# Designing a minibinder for an HPt domain-containing protein from Blautia

Target sequence, possibly one domain of the full protein: MEHIMLTKLRDAGCDMNGTLERFMNNEMLCMKFLKKFPQDETFMEMKNAFAQGDAEEFFKAAHTMKGVSGNLGLSSLYNEMQPAVEKSRRGELPSKEDMDIIEKQYHEIIKIIRENEE

Starting binder, 86 residues: SKLKKRMFEFLLILVQLYAAFPNIEPDESVKDIALDNYGFEEDEVSDEEYDILEEIFDISLDKARKEDLDDDEAEEFVRKEFDKKI

The predicted pose of the binder on its target:
């Protein structure tokens, strides 16, 4: 029987089937790394770079965030990260509107993880 | 062997996962994770073997992070070290 955190992430549009396949045979290990996601400082680094207008530092943090979200199957966030990474690779920041969407997706995922980690 | 295959698969996924979190340093031993989170039985793997797995893990994670290895490149490196030392 699947842990409720994974069910809720799937309902929120995340690819938990693909993620479990990557973690094959080990829901406990998958849960362990999902619980580390809220502890990762990369999002705050990205948010700070955005606030300072620093496209180079934004790109570094966004590239890492895209990789983390992809490896954990956090598709709703990953999909928003892709265009932001490409824009910042070219030296441009995402719009405030796009950043607001990224933040919304991030906080929805964090809420699900924190509310269901026990 | 089935055990060696399972040891390799476990070690590889740990390297790949921690490489994906460059801002999070491992704070647990490979042995503790194997027993607590991956379902290895007590005494299935000797302490000497865990010491070797820990060494491979440390070297492989450092290389994967410093060289920005993708999953296939990390697997190739871990396989080479595992086959040499285990």
């Amino acid at each position: 029987m699947e842990h409720i955190m994974l069910t809720k992430l799937r309902d929120a549009g995340c690819d938990m089937n693909g993620t479990l396949e990557r973690f094959m045979n080990n829901e406990m290990l998958c849960m362990k790394f999902l619980k580390k996601f809220p502890q990762d400082e990369t999002f705050m680094e990205m948010k700070n770079a955005f606030a300072q207008g620093d496209a180079e530092e934004f790109f570094k943090a966004a590239h890492t965030m895209k990789g983390v979200s992809g490896n954990l199957g956090l598709s709703s966030l990953y999909n928003e990260m892709q265009p932001a990474v490409e824009k910042s690779r070219r030296g441009e920041l995402p719009s405030k509107e796009d950043m607001d969407i990224i933040e919304k997706q991030y906080h929805e995922i964090i809420k699900i993880i924190r509310e269901n980690e026990e | 062997s089935k055990l060696k295959k399972r040891m390799f698969e476990f070690l590889l996924i740990l390297v790949q996962l921690y490489a994906a979190f460059p801002n999070i340093e491992p704070d647990e031993s490979v042995k503790d994770i194997a027993l607590d989170n991956y379902g290895f039985e007590e005494d299935e793997v000797s302490d000497e073997e865990y010491d070797i797995l820990e060494e491979i893990f440390d070297i492989s994670l450092d290389k994967a992070r410093k060289e920005d290895l993708d999953d296939d490149e990390a697997e190739e490196f871990v396989r080479k070290e595992f086959d040499k030392k285990i």

The site on this Blautia HPt domain-containing protein is mostly helical. It combines hydrophobic target residues (F23, M24, L29, F33, F37, V68, L72) with charged ones (R22, K32, K36, D40, E45) and polar ones such as N26, T42, T64 and N71. The starting binder meets it mainly through helix 1, the loop that follows, and helix 2.

Every structure and binding outcome here comes from computation, not from measurement. Each round makes one mutation in the parent sequence, meaning the best design so far, and is judged against it.

1. Q: What does N37D, in helix 2 of the binder, do?

A: It is predicted to be neutral. Binder N37 touches target L29 and K32 and has a backbone hydrogen bond with target N26. Aspartate keeps that bond and adds a salt bridge to K32, but leaves L29. Elsewhere, binder L17 reaches L29, while binder L14 and F21 lose target F33 and D40, respectively. Gains and losses may cancel, and the parent sequence is unchanged.

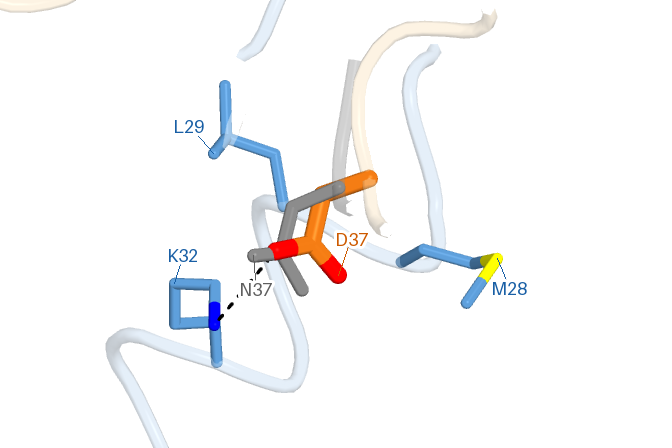
N37D beside target M28, L29 and K32, with the old side chain in gray, the new one in orange and target residues in blue. Each close-up shows one of several predicted models, with close polar atoms joined by dashes; a bond that most other predictions lack is treated as absent in the text.

2. Q: How does P22I, in the loop after helix 1, fare?

A: It comes out far ahead in the prediction and is carried forward. Proline and isoleucine both rest against target T64, so the new contacts lie elsewhere: binder E9 meets target M24, binder Q16 hydrogen-bonds to target R22, and binder Y38 gains a backbone hydrogen bond with target N26. Proline restricts the backbone, and replacing it may let the neighboring helices settle more closely onto the target.

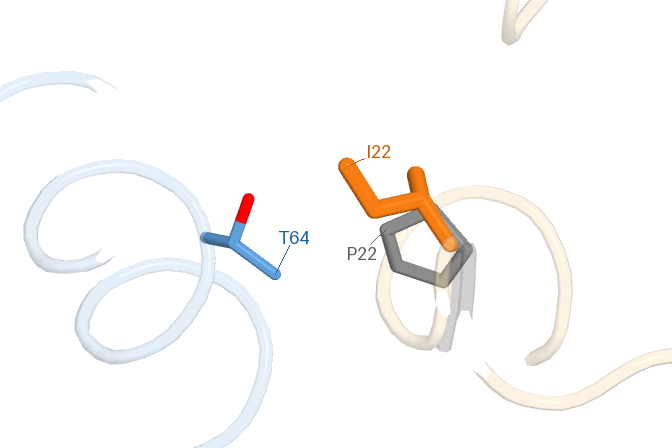
P22I next to target T64.

3. Q: What follows when F21Q puts a polar amide in place of an aromatic ring in that loop?

A: The design ranks far lower, so F21 stays. Its ring lies among target F33, K36, F37, D40, V68 and L72, whereas glutamine reaches only V68. The binder also loses its E9 contact with target M24 and its Q16 and D71 links to target R22, though binder D27 gains a salt bridge to target K36. An amide probably suits this largely hydrophobic pocket poorly.

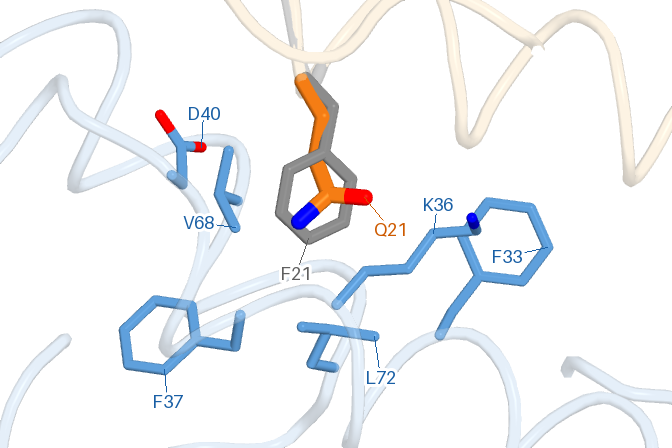
F21Q among target F33, K36, F37, D40, V68 and L72.

4. Q: What is the effect of I24S, further along the loop?

A: It is computed to be unfavorable and is dropped. Binder I24 lies against target K36 and D40. Serine hydrogen-bonds to D40 but no longer touches K36. A hydrogen bond that must compete with water may be worth less than the nonpolar surface isoleucine offers the lysine's long side chain.

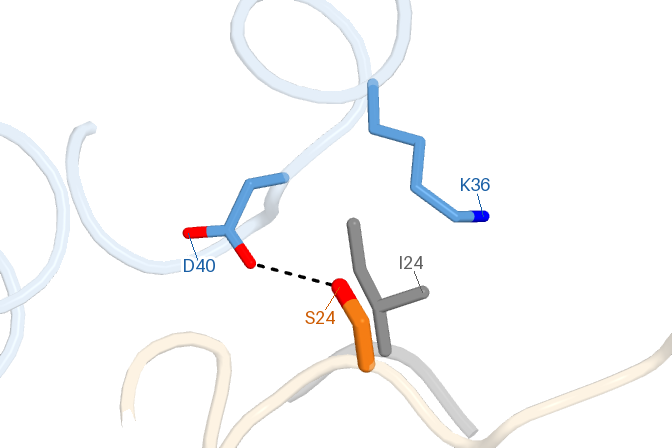
I24S with target K36 and D40.

5. Q: How does F21I, which keeps this loop position hydrophobic, compare with the parent sequence?

A: It is predicted to bind much more weakly and is not kept. Isoleucine only grazes target F33 and V68 and misses the rest of the ring's pocket. Binder E9, Q16 and A20 also lose target M24, R22 and V68, respectively, while binder D27 pairs with target K36. Hydrophobicity alone seems insufficient without the ring's reach and flat shape.

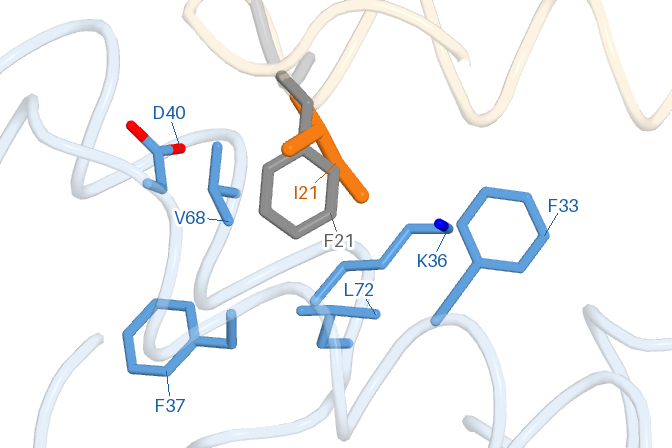
F21I amid target F33, K36, F37, D40, V68 and L72.

6. Q: Where does F21V, with a smaller branched side chain, rank?

A: It ranks far lower, and the parent sequence stands. Valine touches target F33 and V68 but gives up K36, F37, D40 and L72. The surrounding changes of round 5 recur, along with a new contact between binder I13 and target M24. The likely problem is again an underfilled pocket.

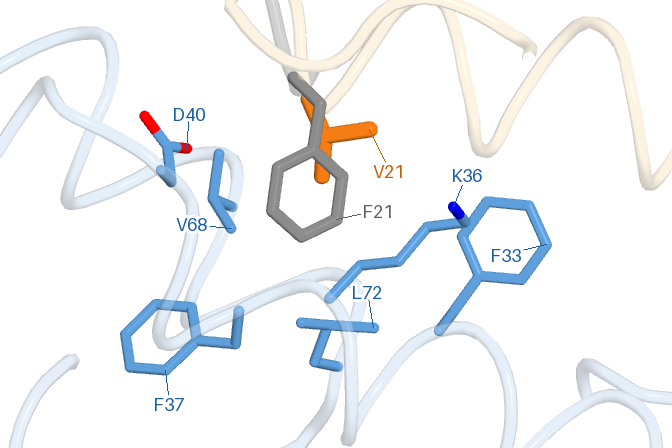
F21V with target F33, K36, F37, D40, V68 and L72 around it.

7. Q: What happens with L14Y in helix 1?

A: The mutation is predicted to be strongly deleterious, so L14 remains. Both side chains contact target F33. With tyrosine, binder N37 loses a backbone-to-backbone hydrogen bond with target L29, and binder D27 gains the bridge to target K36. These changes hardly explain so large a drop, although a bulky ring may fit poorly in the space leucine occupies.

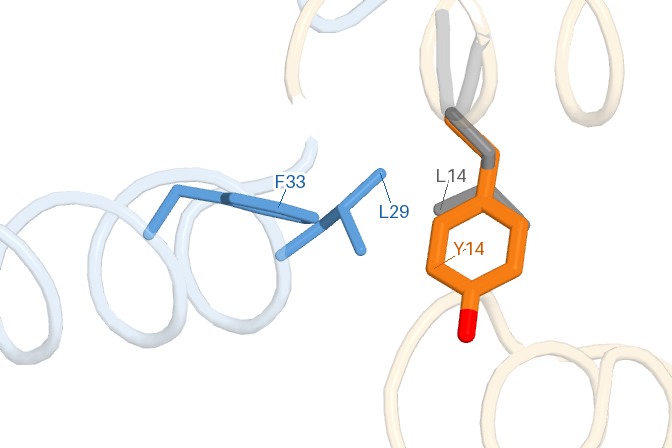
L14Y near target L29 and F33.

8. Q: What does A20L, at the end of helix 1, do to the design?

A: It comes out behind in the prediction and is set aside. Binder A20 sits against target V68, while leucine meets target N71 instead. Binder Q16 loses its bond to target R22, and target K36 exchanges its contact with binder F21 for ones with binder Y18 and D27. The added bulk may nudge the helix end out of place.

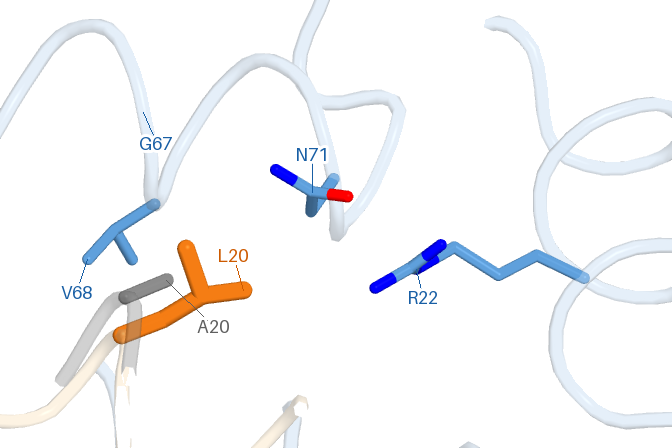
A20L alongside target R22, G67, V68 and N71.

9. Q: How does N23R, which adds a positive charge to the loop, turn out?

A: Weaker binding is predicted, and N23 is retained. The binder's asparagine hydrogen-bonds to target T42 and E45. Arginine forms a salt bridge with E45 but lets go of T42. The short amide appears to match the spacing of these partners better than a long, flexible, charged side chain does.

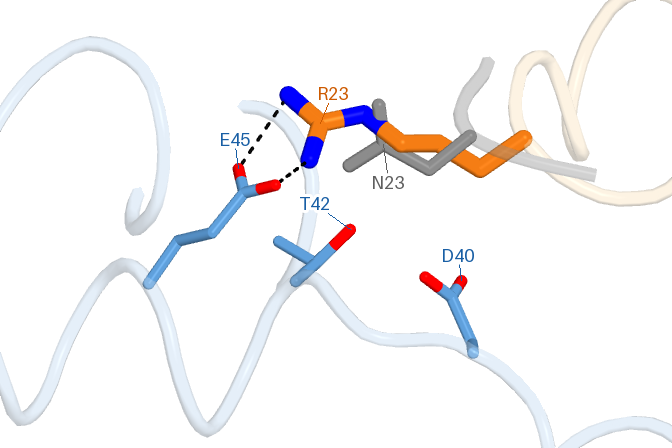
N23R beside target D40, T42 and E45.

10. Q: What does N37D do now that the parent sequence carries P22I?

A: This time it ranks higher and is carried forward. Binder D37 gives up the asparagine's contact and backbone hydrogen bond with target L29, stays against target K32, and adds a salt bridge to that lysine. Binder Y38 also reaches target M24. The same bridge formed in round 1, but the accompanying losses at binder L14 and F21 are now absent, which may let the charge pair pay off.

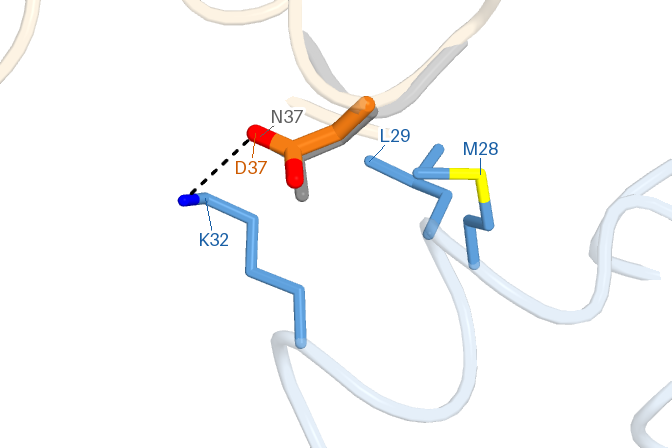
N37D with target M28, L29 and K32.

11. Q: What comes of shortening an acidic loop residue with E28D?

A: The prediction is about level, so E28 stays. Either acid forms a salt bridge with target K32, suggesting that the flexible lysine accommodates both lengths. Binder D27 and D37 pick up target K36 and L29, respectively, and binder Y38 loses target M24, with no clear net effect.

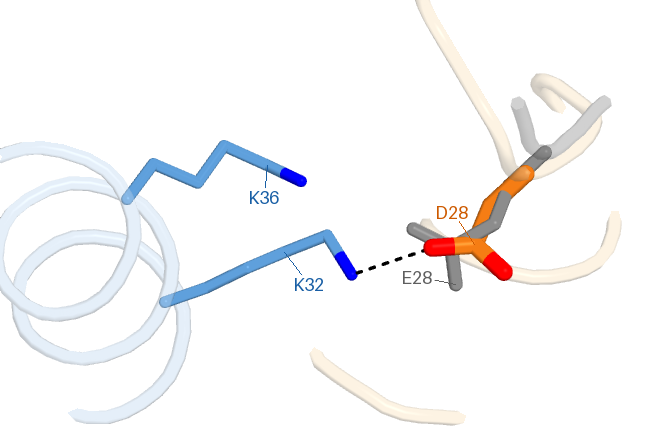
E28D near target K32 and K36.

12. Q: How does L14F, an aromatic ring without tyrosine's hydroxyl, fare in helix 1?

A: It falls far behind in the prediction and is discarded. Phenylalanine keeps target F33 and adds target L29, and binder D37 gains contacts with target N26 and L29. However, binder E9 loses target M24, and binder I13 loses target R22 and F23. Together with round 7, this points to ring bulk, perhaps disturbing how helix 1 sits, more than to the hydroxyl.

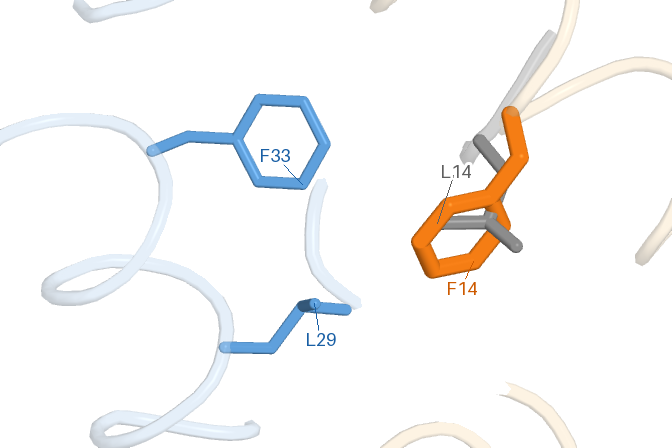
L14F next to target L29 and F33.

13. Q: What is the result of F21I with both P22I and N37D present?

A: It is again computed to be highly unfavorable, and F21 is kept. Of the ring's target partners, isoleucine holds only D40 and V68. Binder I13 also parts from target R22, and binder Y38 no longer rests against target N26. The preference for phenylalanine holds in both backgrounds, as expected if it arises from the pocket's shape.

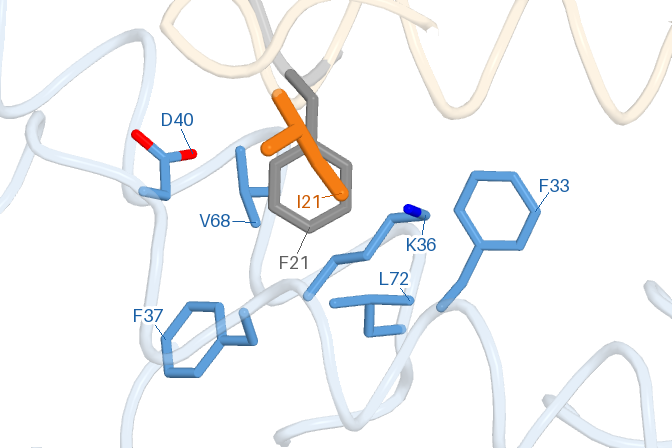
F21I surrounded by target F33, K36, F37, D40, V68 and L72.

14. Q: What does L17M, an unbranched replacement in helix 1, change?

A: The design is predicted to bind more tightly and becomes the parent sequence. Methionine preserves leucine's contacts with target F23 and F33 and extends to target N71. Binder F10 and I13 now meet target L29, although binder I13 and Y38 lose target R22 and M24, respectively. A longer, more flexible chain plausibly fits along the aromatic rings while reaching further across the site.

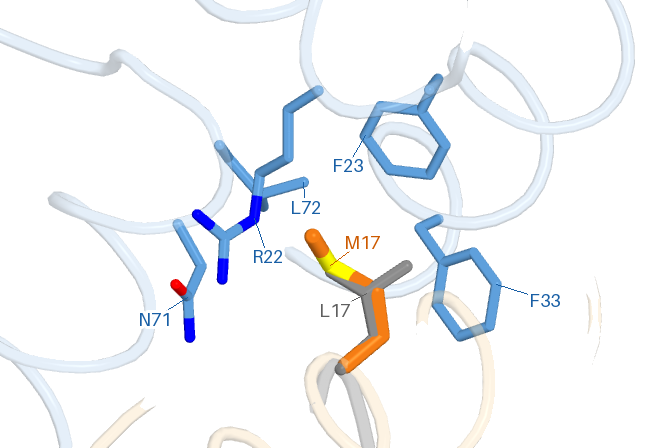
L17M among target R22, F23, F33, N71 and L72.

15. Q: What happens when E28Q removes a negative charge from the loop?

A: The mutation is predicted to be neutral and is not adopted. The salt bridge to target K32 becomes a hydrogen bond, binder D27 pairs with target K36, and binder A20 loses target N71. Taken with round 11, this suggests that a polar partner for K32 is enough here, perhaps because binder D37 also supplies a charge.

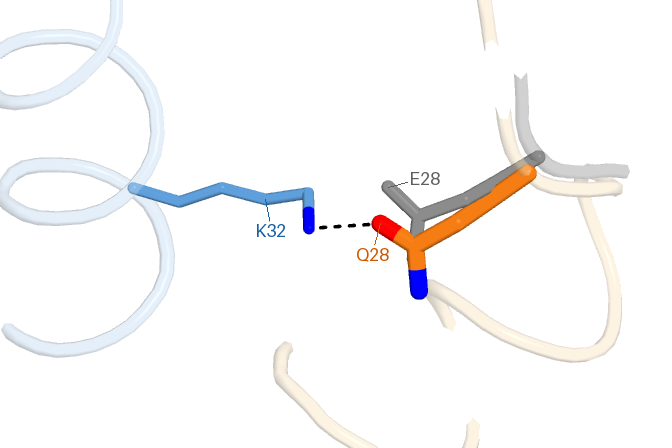
E28Q beside target K32.

16. Q: How does F10T, earlier in helix 1, compare?

A: It ranks lower, so F10 remains. The binder's ring leans on target L29, whereas threonine only brushes target M24. Binder I13 shifts from target L29 to R22, binder I33 shifts from target K32 to L29, and target K36 loses binder I24 while gaining binder D27. Reduced hydrophobic coverage may be responsible, as may threonine's weaker tendency to form helices.

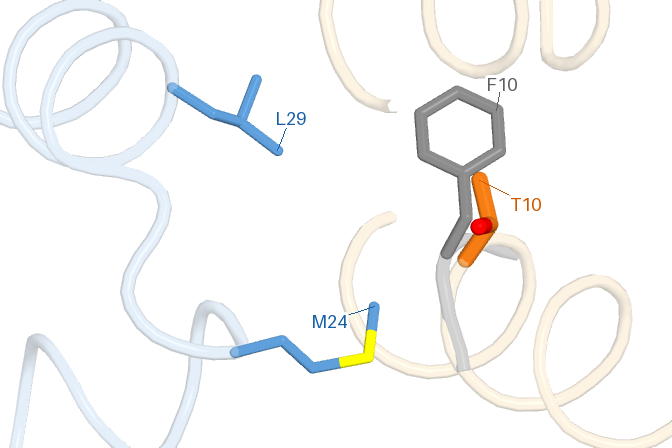
F10T with target M24 and L29.

17. Q: What is the effect of D71G in helix 4?

A: It ranks about the same, and the parent sequence is unchanged. Binder D71 forms a salt bridge with target R22, while glycine has no lasting contact with the target. That bridge apparently contributes little, possibly because water solvates the separated charges well.

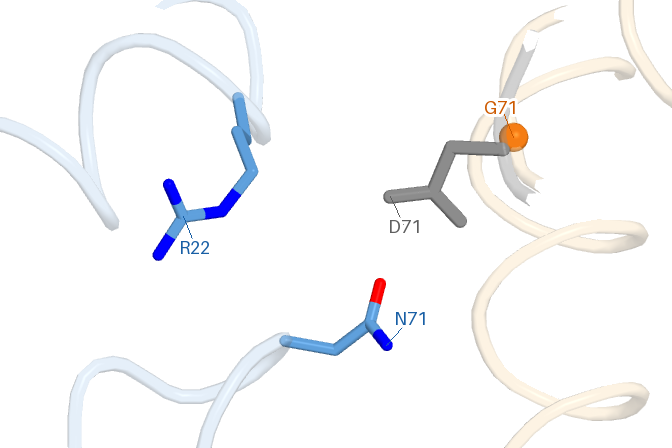
D71G near target R22 and N71.

The best design overall carries L17M/P22I/N37D. It comes out far ahead of the starting binder in the prediction, and its interface is modelled with confidence.

Final sequence: SKLKKRMFEFLLILVQMYAAFINIEPDESVKDIALDDYGFEEDEVSDEEYDILEEIFDISLDKARKEDLDDDEAEEFVRKEFDKKI

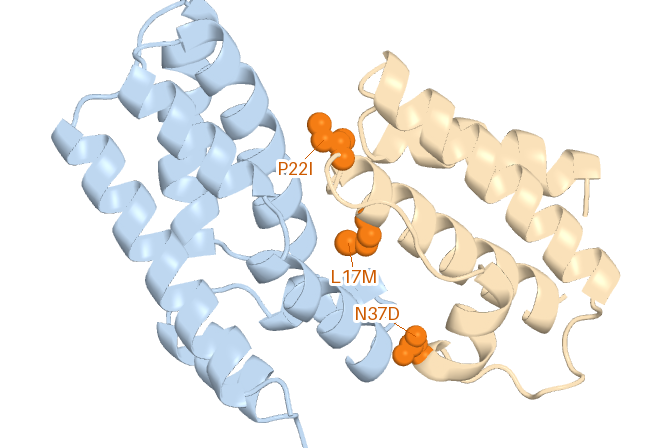
The whole final complex, with the target in pale blue, the binder in pale orange and the side chains of L17M/P22I/N37D as orange spheres.

Against this target, the predictions favor a closely fitted hydrophobic center. Binder F21 occupies the pocket around target F33, F37, V68 and L72, and every smaller or polar replacement tried ranks far lower. On binder helix 1, they favor flexible methionine at 17 against target F23, F33 and N71, leucine at 14 against target F33, phenylalanine at 10 against target L29, and a small alanine at 20 beside target V68.

In the binder's loop, the predictions prefer isoleucine to proline at 22, a short amide at 23 for target T42 and E45, and nonpolar isoleucine at 24 against target K36 and D40. Aspartate at binder position 37, facing target K32, is favored once I22 is present. Binder position 28 tolerates glutamate, aspartate or glutamine, and position 71 can do without its salt bridge. The binder changes to avoid are removing the rings at 21 or 10, adding a ring at 14, enlarging 20, and trading the existing fit at 23 or 24 for a lone salt bridge or hydrogen bond.